Client: A tryptophan stands out among the strands of my target site, next to a helical face. The protein is an antibiotic biosynthesis monooxygenase from Alphaproteobacteria.

Target: MRGITITYSFDGNEAEWQATIRTFIEAINADPEAAGKFTYQVAVADDGKSRVHWGRWDSAETLAHVQSQPYFQAFAPKVKQFAGETLTTTGHDITLKSSGW

Starting nanobody: EVQLVESGGGQVETGGSLRLSCQASGSVSSILLTAWFRQRPGKEREFVATIYSKSGSITYGSSVKGRFTISRDNAKSTVYLQMNSLKPEDTAVYYCYAAQALAFSWGQGTQVTVSS

Folding the sequences together gives this model.
């Protein structure tokens, strides 16, 4: 299983940020080819500014499906806009996890 | 942005071999994985093989496992698909796909035709 961590700093319009994230998460959950196969978690750090996204996919097929969807194509540019120059992305090999993940 | 160009398609007899190439250009250091997909006549696009850029981890579709081999040459930003023991059902347009964290690219496709 493979995944991505995306981190950035954001102090702009919180309502816009929340709505953008919610729209993406809801689209994943509504997509039968993504739900349960592409999992995505987003957090705001205690400083109120730092943001972390964790995305995970069971296969390259699942990732290609999600990235081809209009909901991903709408989401990705917004994240780039929110993050500006503070954007960091790191790919991972997920070697161990507890149940429920 | 990443651009992908496939090559190496053509016509071959059953039992034959072909080697496909996918050359990437642009922001190639940001690629997470490169994969081969194919679209058989009248069918949806299906997974063939993938290689992850950093780990080199490889996965194959069940219908090609043992016959096809994916490999890479990082110096040339190129991923290969060696196709052996080809069957008529392998006839398809083969597409290269590259994923980045917040972007993706498909190549134009290359036709593989396996004659009986």
């Amino acid at each position: 299983m493979r995944g991505i961590t995306i981190t950035y700093s954001f102090d702009g319009n919180e309502a816009e940020w929340q709505a953008t994230i919610r729209t993406f998460i809801e689209a994943i959950n509504a997509d039968p080819e993504a739900a349960g196969k592409f999992t995505y978690q987003v957090a705001v750090a205690d400083d109120g500014k730092s943001r972390v996204h964790w995305g995970r996919w069971d296969s390259a097929e699942t990732l290609a499906h999600v990235q081809s969807q209009p909901y991903f194509q709408a989401f990705a540019p917004k994240v780039k806009q929110f993050a500006g120059e503070t954007l960091t992305t790191t790919g991972h090999d997920i070697t161990l996890k507890s149940s429920g993940w | 942005e990443v651009q992908l160009v496939e090559s190496g398609g053509g016509q071959v007899e059953t039992g034959g071999s072909l080697r496909l190439s996918c050359q990437a250009s642009g922001s190639v250091s940001s690629i997470l994985l490169t994969a081969w997909f194919r679209q058989r006549p009248g069918k949806e696009r299906e997974f063939v093989a993938t290689i992850y850029s950093k780990s080199g981890s490889i996965t194959y579709g069940s219908s090609v496992k043992g016959r096809f081999t994916i490999s890479r040459d990082n110096a040339k930003s190129t991923v290969y698909l060696q196709m052996n023991s080809l069957k008529p059902e392998d006839t398809a347009v083969y597409y290269c796909y590259a994923a980045q964290a917040l972007a993706f690219s498909w190549g134009q496709g290359t036709q593989v035709t396996v004659s009986s």

Consultant: That is target Trp57, numbering each chain sequentially rather than by an antibody scheme. Every verdict on binding here is calculated from modelled structures, with nothing measured. Initially, the nanobody's CDR1 and CDR2 loops meet the target's strands and a neighbouring helix, its framework rests on that helix, and CDR3 reaches between helices and strands.

Client: What about phenylalanine in place of Tyr52 and aspartate in place of Tyr97?

Consultant: Predicted binding is much weaker. The mutations remove hydrogen bonds from CDR2 to target Trp57 and from CDR3 to target Gln67. No reliable complex emerges, so the cause is uncertain.

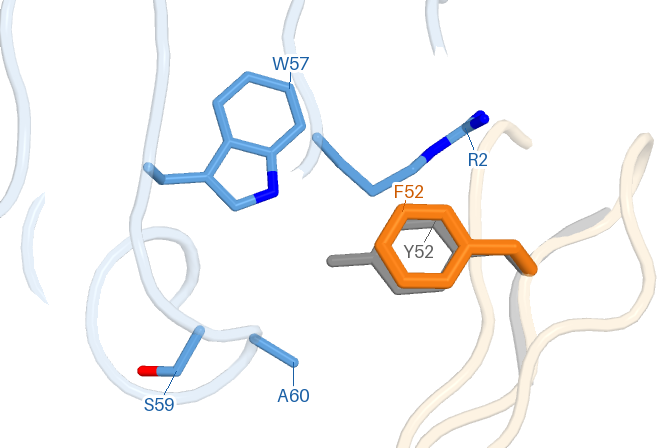
Phenylalanine in place of Tyr52, overlaid on the parent's pose near Arg2 and Trp57, with the old side chain gray, the new orange and target residues blue. The close-ups each come from a single predicted structure, whose polar contacts are dashed; the text goes by what most predictions agree on, which may be fewer bonds.

Client: And arginine in place of Tyr52, with tyrosine in place of Phe104?

Consultant: That comes out far behind in the prediction, without a trustworthy pose. Tyr52 lies against target Arg2, where another positive charge may be unwelcome, but disturbing Phe104's CDR3 contacts with target Gln67, Ser68 and Gln73 could also matter.

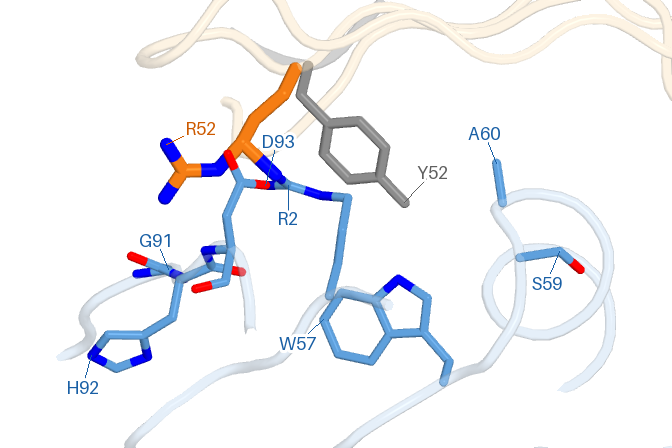
Arginine in place of Tyr52, near target Arg2, Trp57 and Asp93.

Client: Glycine in place of Leu33, and glutamate in place of Phe104?

Consultant: These are expected to reduce affinity. In CDR1, Leu33 touches target Ala60 and Leu63, while glycine holds no lasting contact. Glu104 keeps target Gln67 and hydrogen-bonds to Gln73, apparently without compensating.

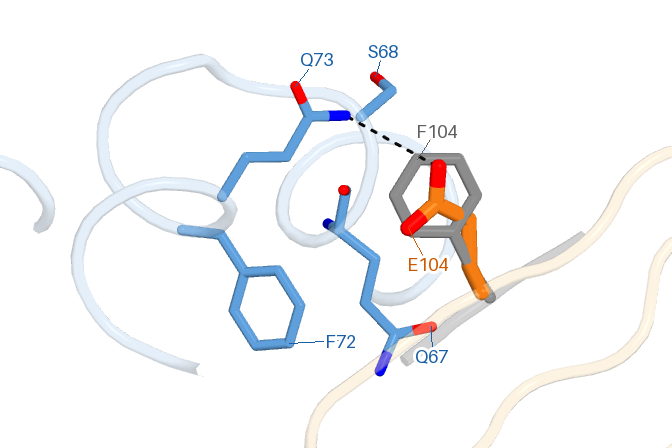
Glutamate in place of Phe104, near target Gln67, Ser68 and Gln73.

Client: Serine in place of Ala103, and glutamine in place of Phe104?

Consultant: Predicted binding is improved, and this becomes the parent. Where alanine only grazes the target, Ser103 makes a backbone hydrogen bond to target Gln67. Gln104 adds hydrogen bonds to target Ser68 and the Gln67 backbone. A neutral amide plausibly suits this polar helix end better than a ring, though neither mutation is isolated.

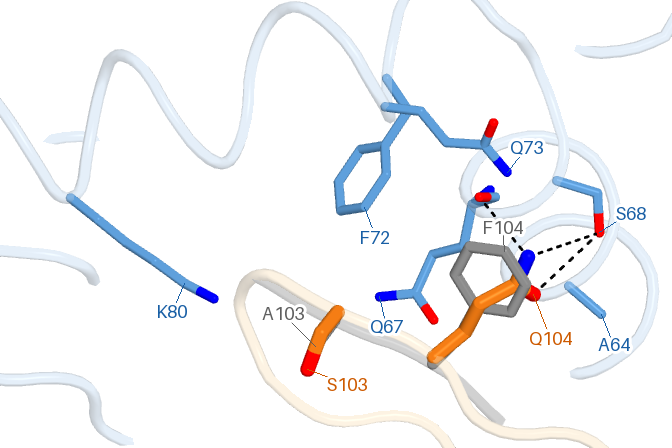
Serine in place of Ala103 and glutamine in place of Phe104, near target Gln67 and Ser68.

Client: Isoleucine in place of Leu33, and glutamine in place of Leu102?

Consultant: This is expected to be a much weaker binder, and the model cannot place it reliably. CDR3's Leu102 sits among target Ile6, Ala76, Val79, Lys80 and Leu87. Burying an amide in that largely greasy pocket is probably costly, although the branching of Ile33 may contribute.

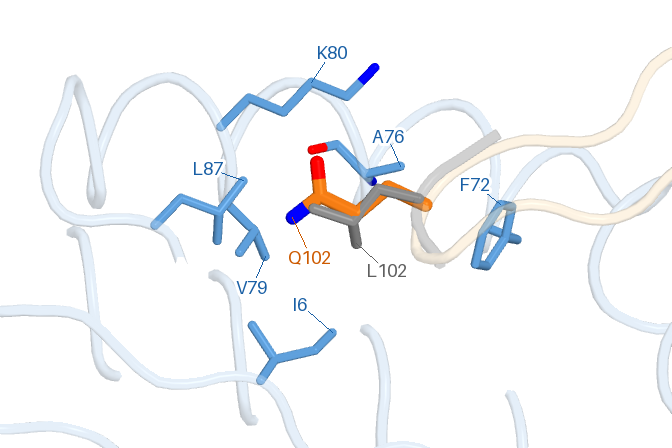
Glutamine in place of Leu102, overlaid on the parent's pose near target Ile6, Val79 and Leu87.

Client: Phenylalanine in place of Leu32, and alanine in place of Thr50?

Consultant: Predicted binding is weaker. In CDR1, Phe32 extends leucine's contact with target Ile4 to Trp57 and Leu63, but binder Leu33 and Ala99 lose Leu63, and Ser103 loses its hydrogen bond. The ring may crowd its neighbours. In CDR2, Ala50 also gives up most of threonine's contact with target Ala60.

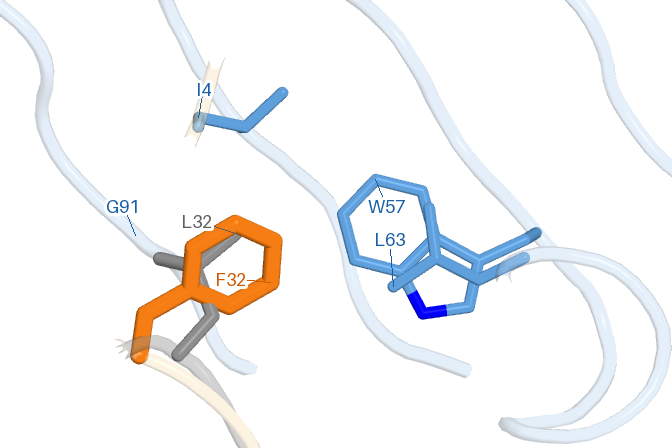
Phenylalanine in place of Leu32, near target Ile4, Trp57 and Leu63.

Client: Tryptophan in place of Tyr52, and isoleucine in place of Gln104?

Consultant: The pair falls far behind in the prediction, with no dependable pose. Tryptophan may be too bulky beside target Arg2, and isoleucine cannot reproduce glutamine's side-chain hydrogen bonding.

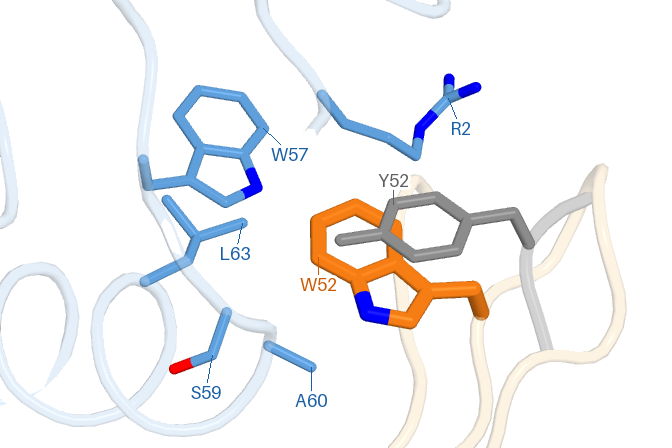
Tryptophan in place of Tyr52, near target Arg2 and Trp57.

Client: Glutamine in place of Leu33, and alanine in place of Tyr52?

Consultant: These are expected to enhance affinity, and both carry forward. Ala52 still touches target Arg2 but gives up the hydrogen bond to Trp57, and binder Ser103 loses its own to Gln67. However, Gln33 keeps target Leu63 and hydrogen-bonds to Arg2, as does the backbone of binder Leu32. Binder Ser55 now bonds to target Asp93, and Phe47 reaches Ala60. Removing the ring may let the loops settle around the arginine.

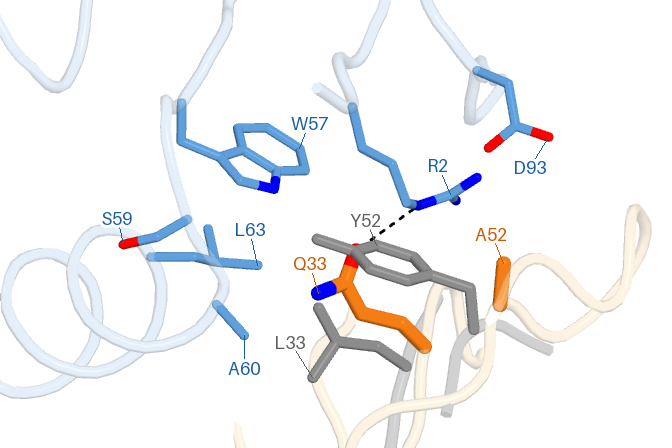
Glutamine in place of Leu33 and alanine in place of Tyr52, near target Arg2, Trp57 and Leu63.

Client: Tyrosine in place of Leu102, and isoleucine in place of Gln104?

Consultant: Predicted binding is sharply reduced. Tyr102 keeps target Ala76, Lys80 and Leu87 but misses Ile6 and Val79, suggesting that it fits the pocket poorly. Ile104 touches target Gln67 without hydrogen bonding, and binder Ala99 and Ala101 lose contacts too.

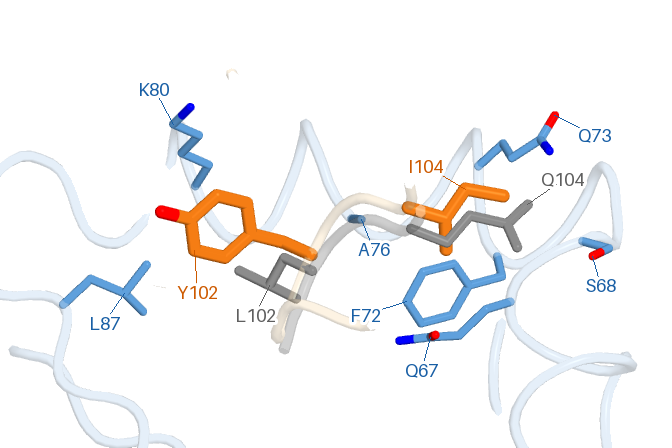
Tyrosine in place of Leu102 and isoleucine in place of Gln104, near target Gln67, Ala76 and Leu87.

Client: Phenylalanine in place of Ala101, and glycine in place of Gln104?

Consultant: The variant comes out behind in the prediction. Phe101 adds target Leu87 to alanine's Ile4 and Thr89, but binder Leu102 loses Leu87 and Ile6, as though displaced. Gly104 forfeits glutamine's hydrogen bonds, although binder Ser103 regains its own.

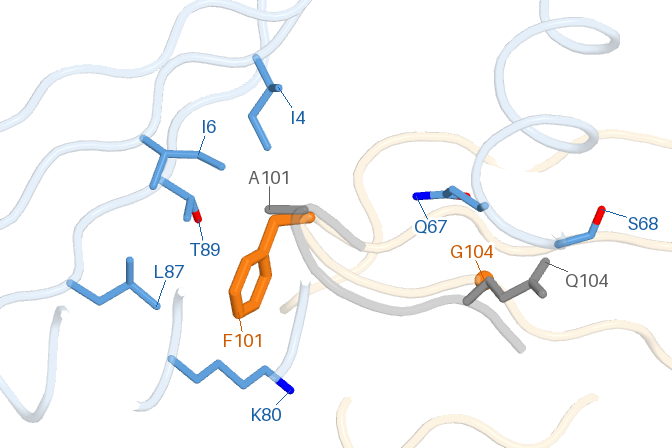
Phenylalanine in place of Ala101 and glycine in place of Gln104, near target Ile4, Gln67 and Leu87.

Client: Valine in place of Gln33, and histidine in place of Tyr97?

Consultant: Expect a weaker binder. Val33 touches target Arg2 but loses Leu63, and both CDR1 hydrogen bonds to the arginine disappear. His97 keeps target Ala64 without tyrosine's bond to Gln67. The losses around Arg2 may well matter, but the pairing prevents certainty.

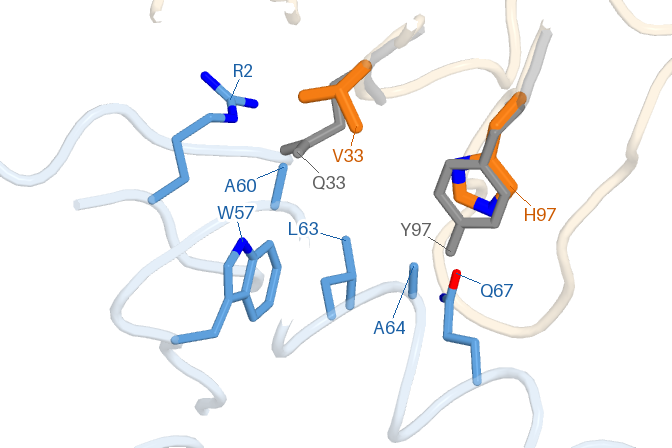
Valine in place of Gln33 and histidine in place of Tyr97, near target Arg2, Ala64 and Gln67.

Client: Threonine in place of Ser55, and aspartate in place of Tyr97?

Consultant: Predicted binding is essentially unchanged, so the parent stays. In CDR2, Thr55 preserves the hydrogen bond to target Asp93. Asp97 loses target Gln67 and only skims Ala64, while binder Gln104 shifts its hydrogen bonding to the Ala64 backbone and Ser103 regains Gln67. Such rearrangement may explain why aspartate is tolerated here.

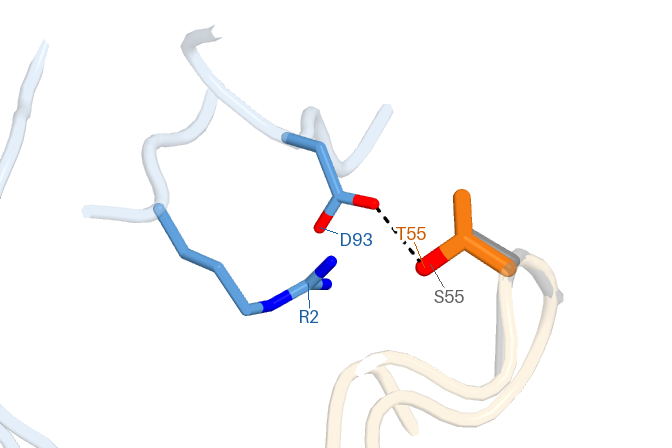
Threonine in place of Ser55, near target Arg2 and Asp93.

Client: Isoleucine in place of Leu32, and arginine in place of Tyr97?

Consultant: Predicted binding is stronger, making this the parent. Ile32 retains target Arg2 and Ile4 and adds Trp57 and Gly91, while binder Gln33 also reaches Trp57. Arg97, long and able to donate hydrogen bonds, reproduces tyrosine's contacts with target Ala64 and Gln67. The gains sit around CDR1, but either mutation could be responsible.

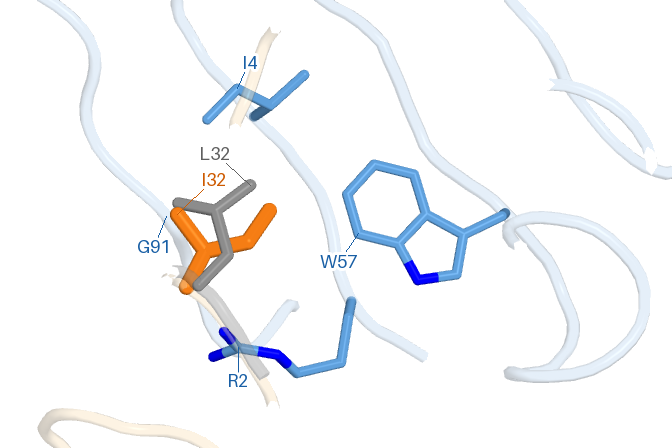
Isoleucine in place of Leu32, near target Ile4, Trp57 and Gly91.

Client: Aspartate in place of the binder's Ser57, and proline in place of Leu102?

Consultant: These are expected to reduce affinity greatly, and no credible pose results. Proline lacks leucine's reach into the pocket and constrains the loop. In CDR2, Ser57 just brushes target Asp93, which might repel another aspartate.

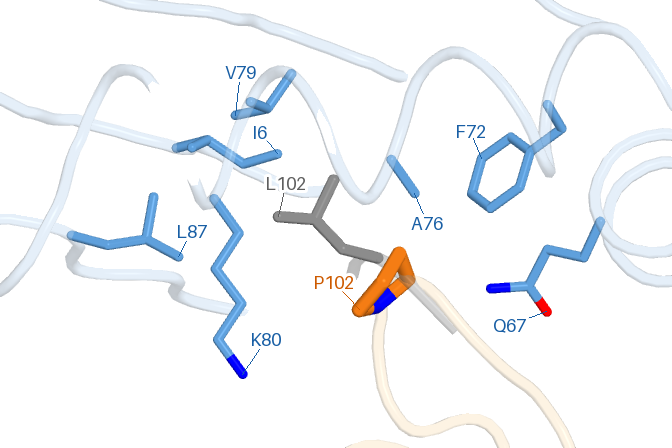
Proline in place of Leu102, near target Ile6, Val79 and Leu87.

Client: Arginine in place of Ala52, and threonine in place of Ser57?

Consultant: This lands far behind in the prediction. Arg52 forms a salt bridge with target Asp93 and bonds to the Gly91 backbone, and Thr57 also bonds to Asp93. Yet Arg52 brings its positive charge close to target Arg2, and binder Gln33 loses Trp57 and Leu63. Repulsion and crowding probably outweigh the new bonds.

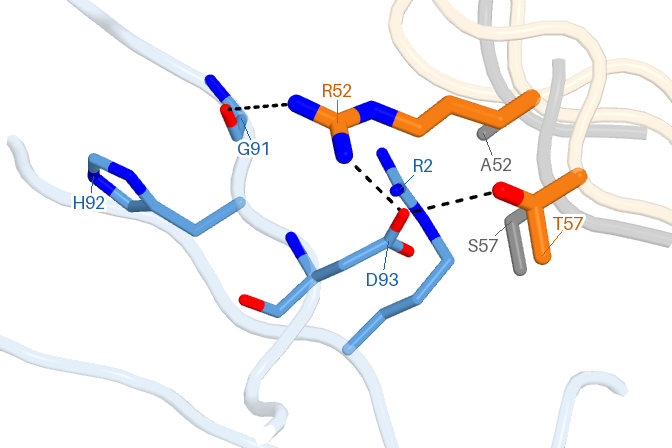
Arginine in place of Ala52 and threonine in place of Ser57, near target Arg2 and Asp93.

Client: Tryptophan in place of Ala52, and aspartate in place of Leu102?

Consultant: Predicted binding is far weaker, with no convincing complex. Bulk returns beside target Arg2 and a charge replaces the leucine in the greasy pocket, and either might be enough.

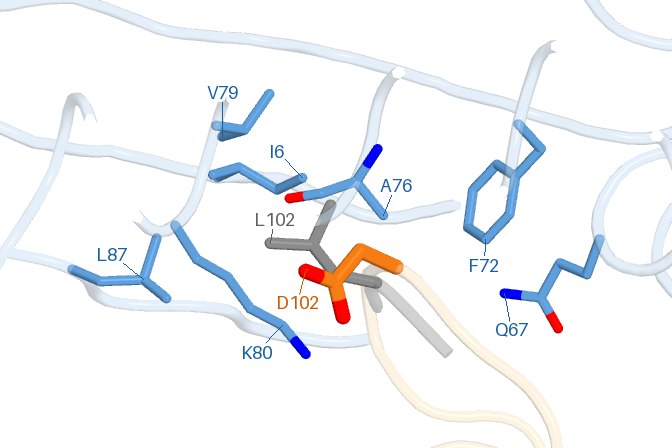
Aspartate in place of Leu102, overlaid on the parent's pose near target Ile6, Val79 and Leu87.

Client: Leucine in place of Ile32, and glutamate in place of Gln100?

Consultant: The prediction comes out about level, and the parent stays. Glu100 keeps the hydrogen bond to target Gln67, which uses backbone. Leu32 drops target Trp57 and Gly91, and binder Gln33 loses Trp57, so those contacts may count for little, unless glutamate compensates.

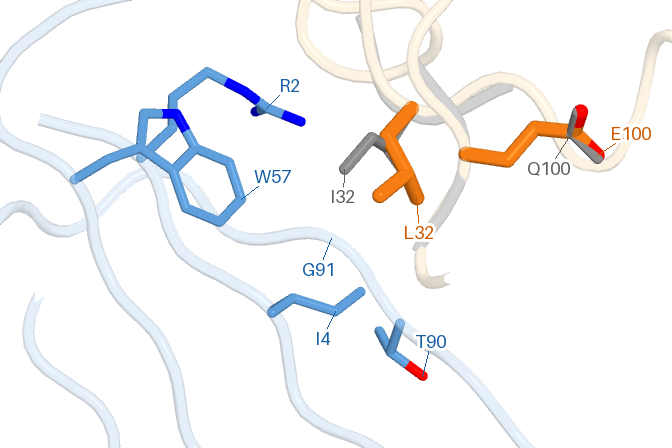
Leucine in place of Ile32 and glutamate in place of Gln100, near target Arg2, Ile4 and Trp57.

Client: Tyrosine in place of Ile32, and lysine in place of Thr50?

Consultant: This is expected to be a far weaker binder, and its placement is unresolved. Tyrosine may overfill the space by target Ile4, while lysine puts a long, charged chain where threonine meets target Ala60.

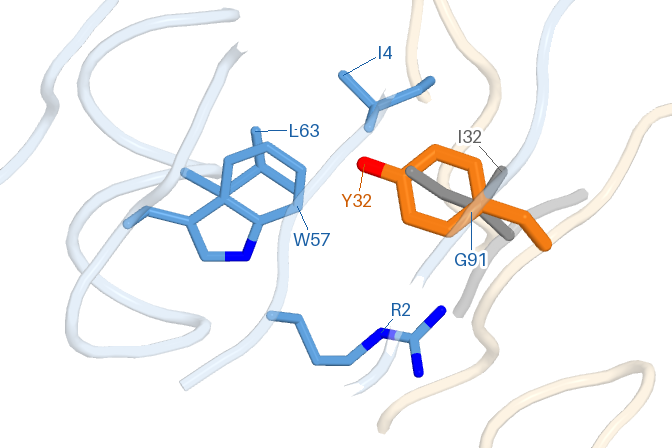
Tyrosine in place of Ile32, near target Ile4, Trp57 and Leu63.

Client: Which design is best overall?

Consultant: The parent carrying Ile32, Gln33, Ala52, Arg97, Ser103 and Gln104. Its predicted binding is far stronger than the start's, with a confidently modelled interface.

Final sequence: EVQLVESGGGQVETGGSLRLSCQASGSVSSIIQTAWFRQRPGKEREFVATIASKSGSITYGSSVKGRFTISRDNAKSTVYLQMNSLKPEDTAVYYCRAAQALSQSWGQGTQVTVSS

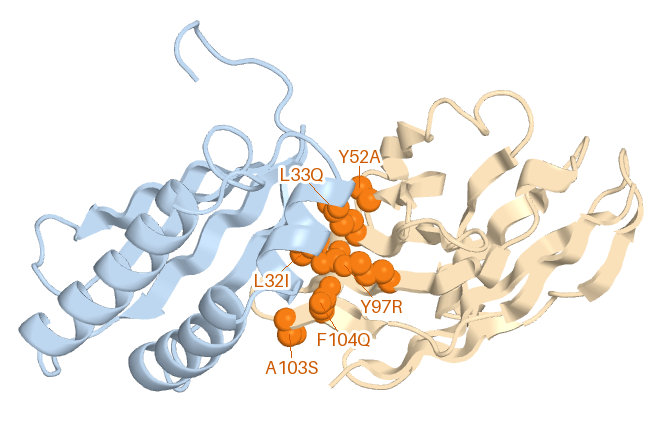
The final complex, with the target pale blue, the binder pale orange and side chains that differ from the start as orange spheres.

Client: So what does this target want?

Consultant: The predictions favor leucine at binder position 102, filling the pocket around target Ile6, Val79 and Leu87, with a small alanine beside it at 101. Around target Arg2, Ile4 and Trp57, they favor isoleucine or leucine at 32, a hydrogen-bonding glutamine at 33 and a small residue at 52, with a hydroxyl at 55 for target Asp93. Along the helix, the favored design keeps binder Phe37, Phe47 and Thr50, and offers Arg97, Gln104 and CDR3 backbone to target Gln67 and Ser68, though position 97 has some latitude.

The predictions disfavor replacing Leu102, aromatic rings at 32 or 101, arginine or tryptophan at 52, and isoleucine or glycine at 104. Because every round pairs two mutations, these single-position preferences remain inferences.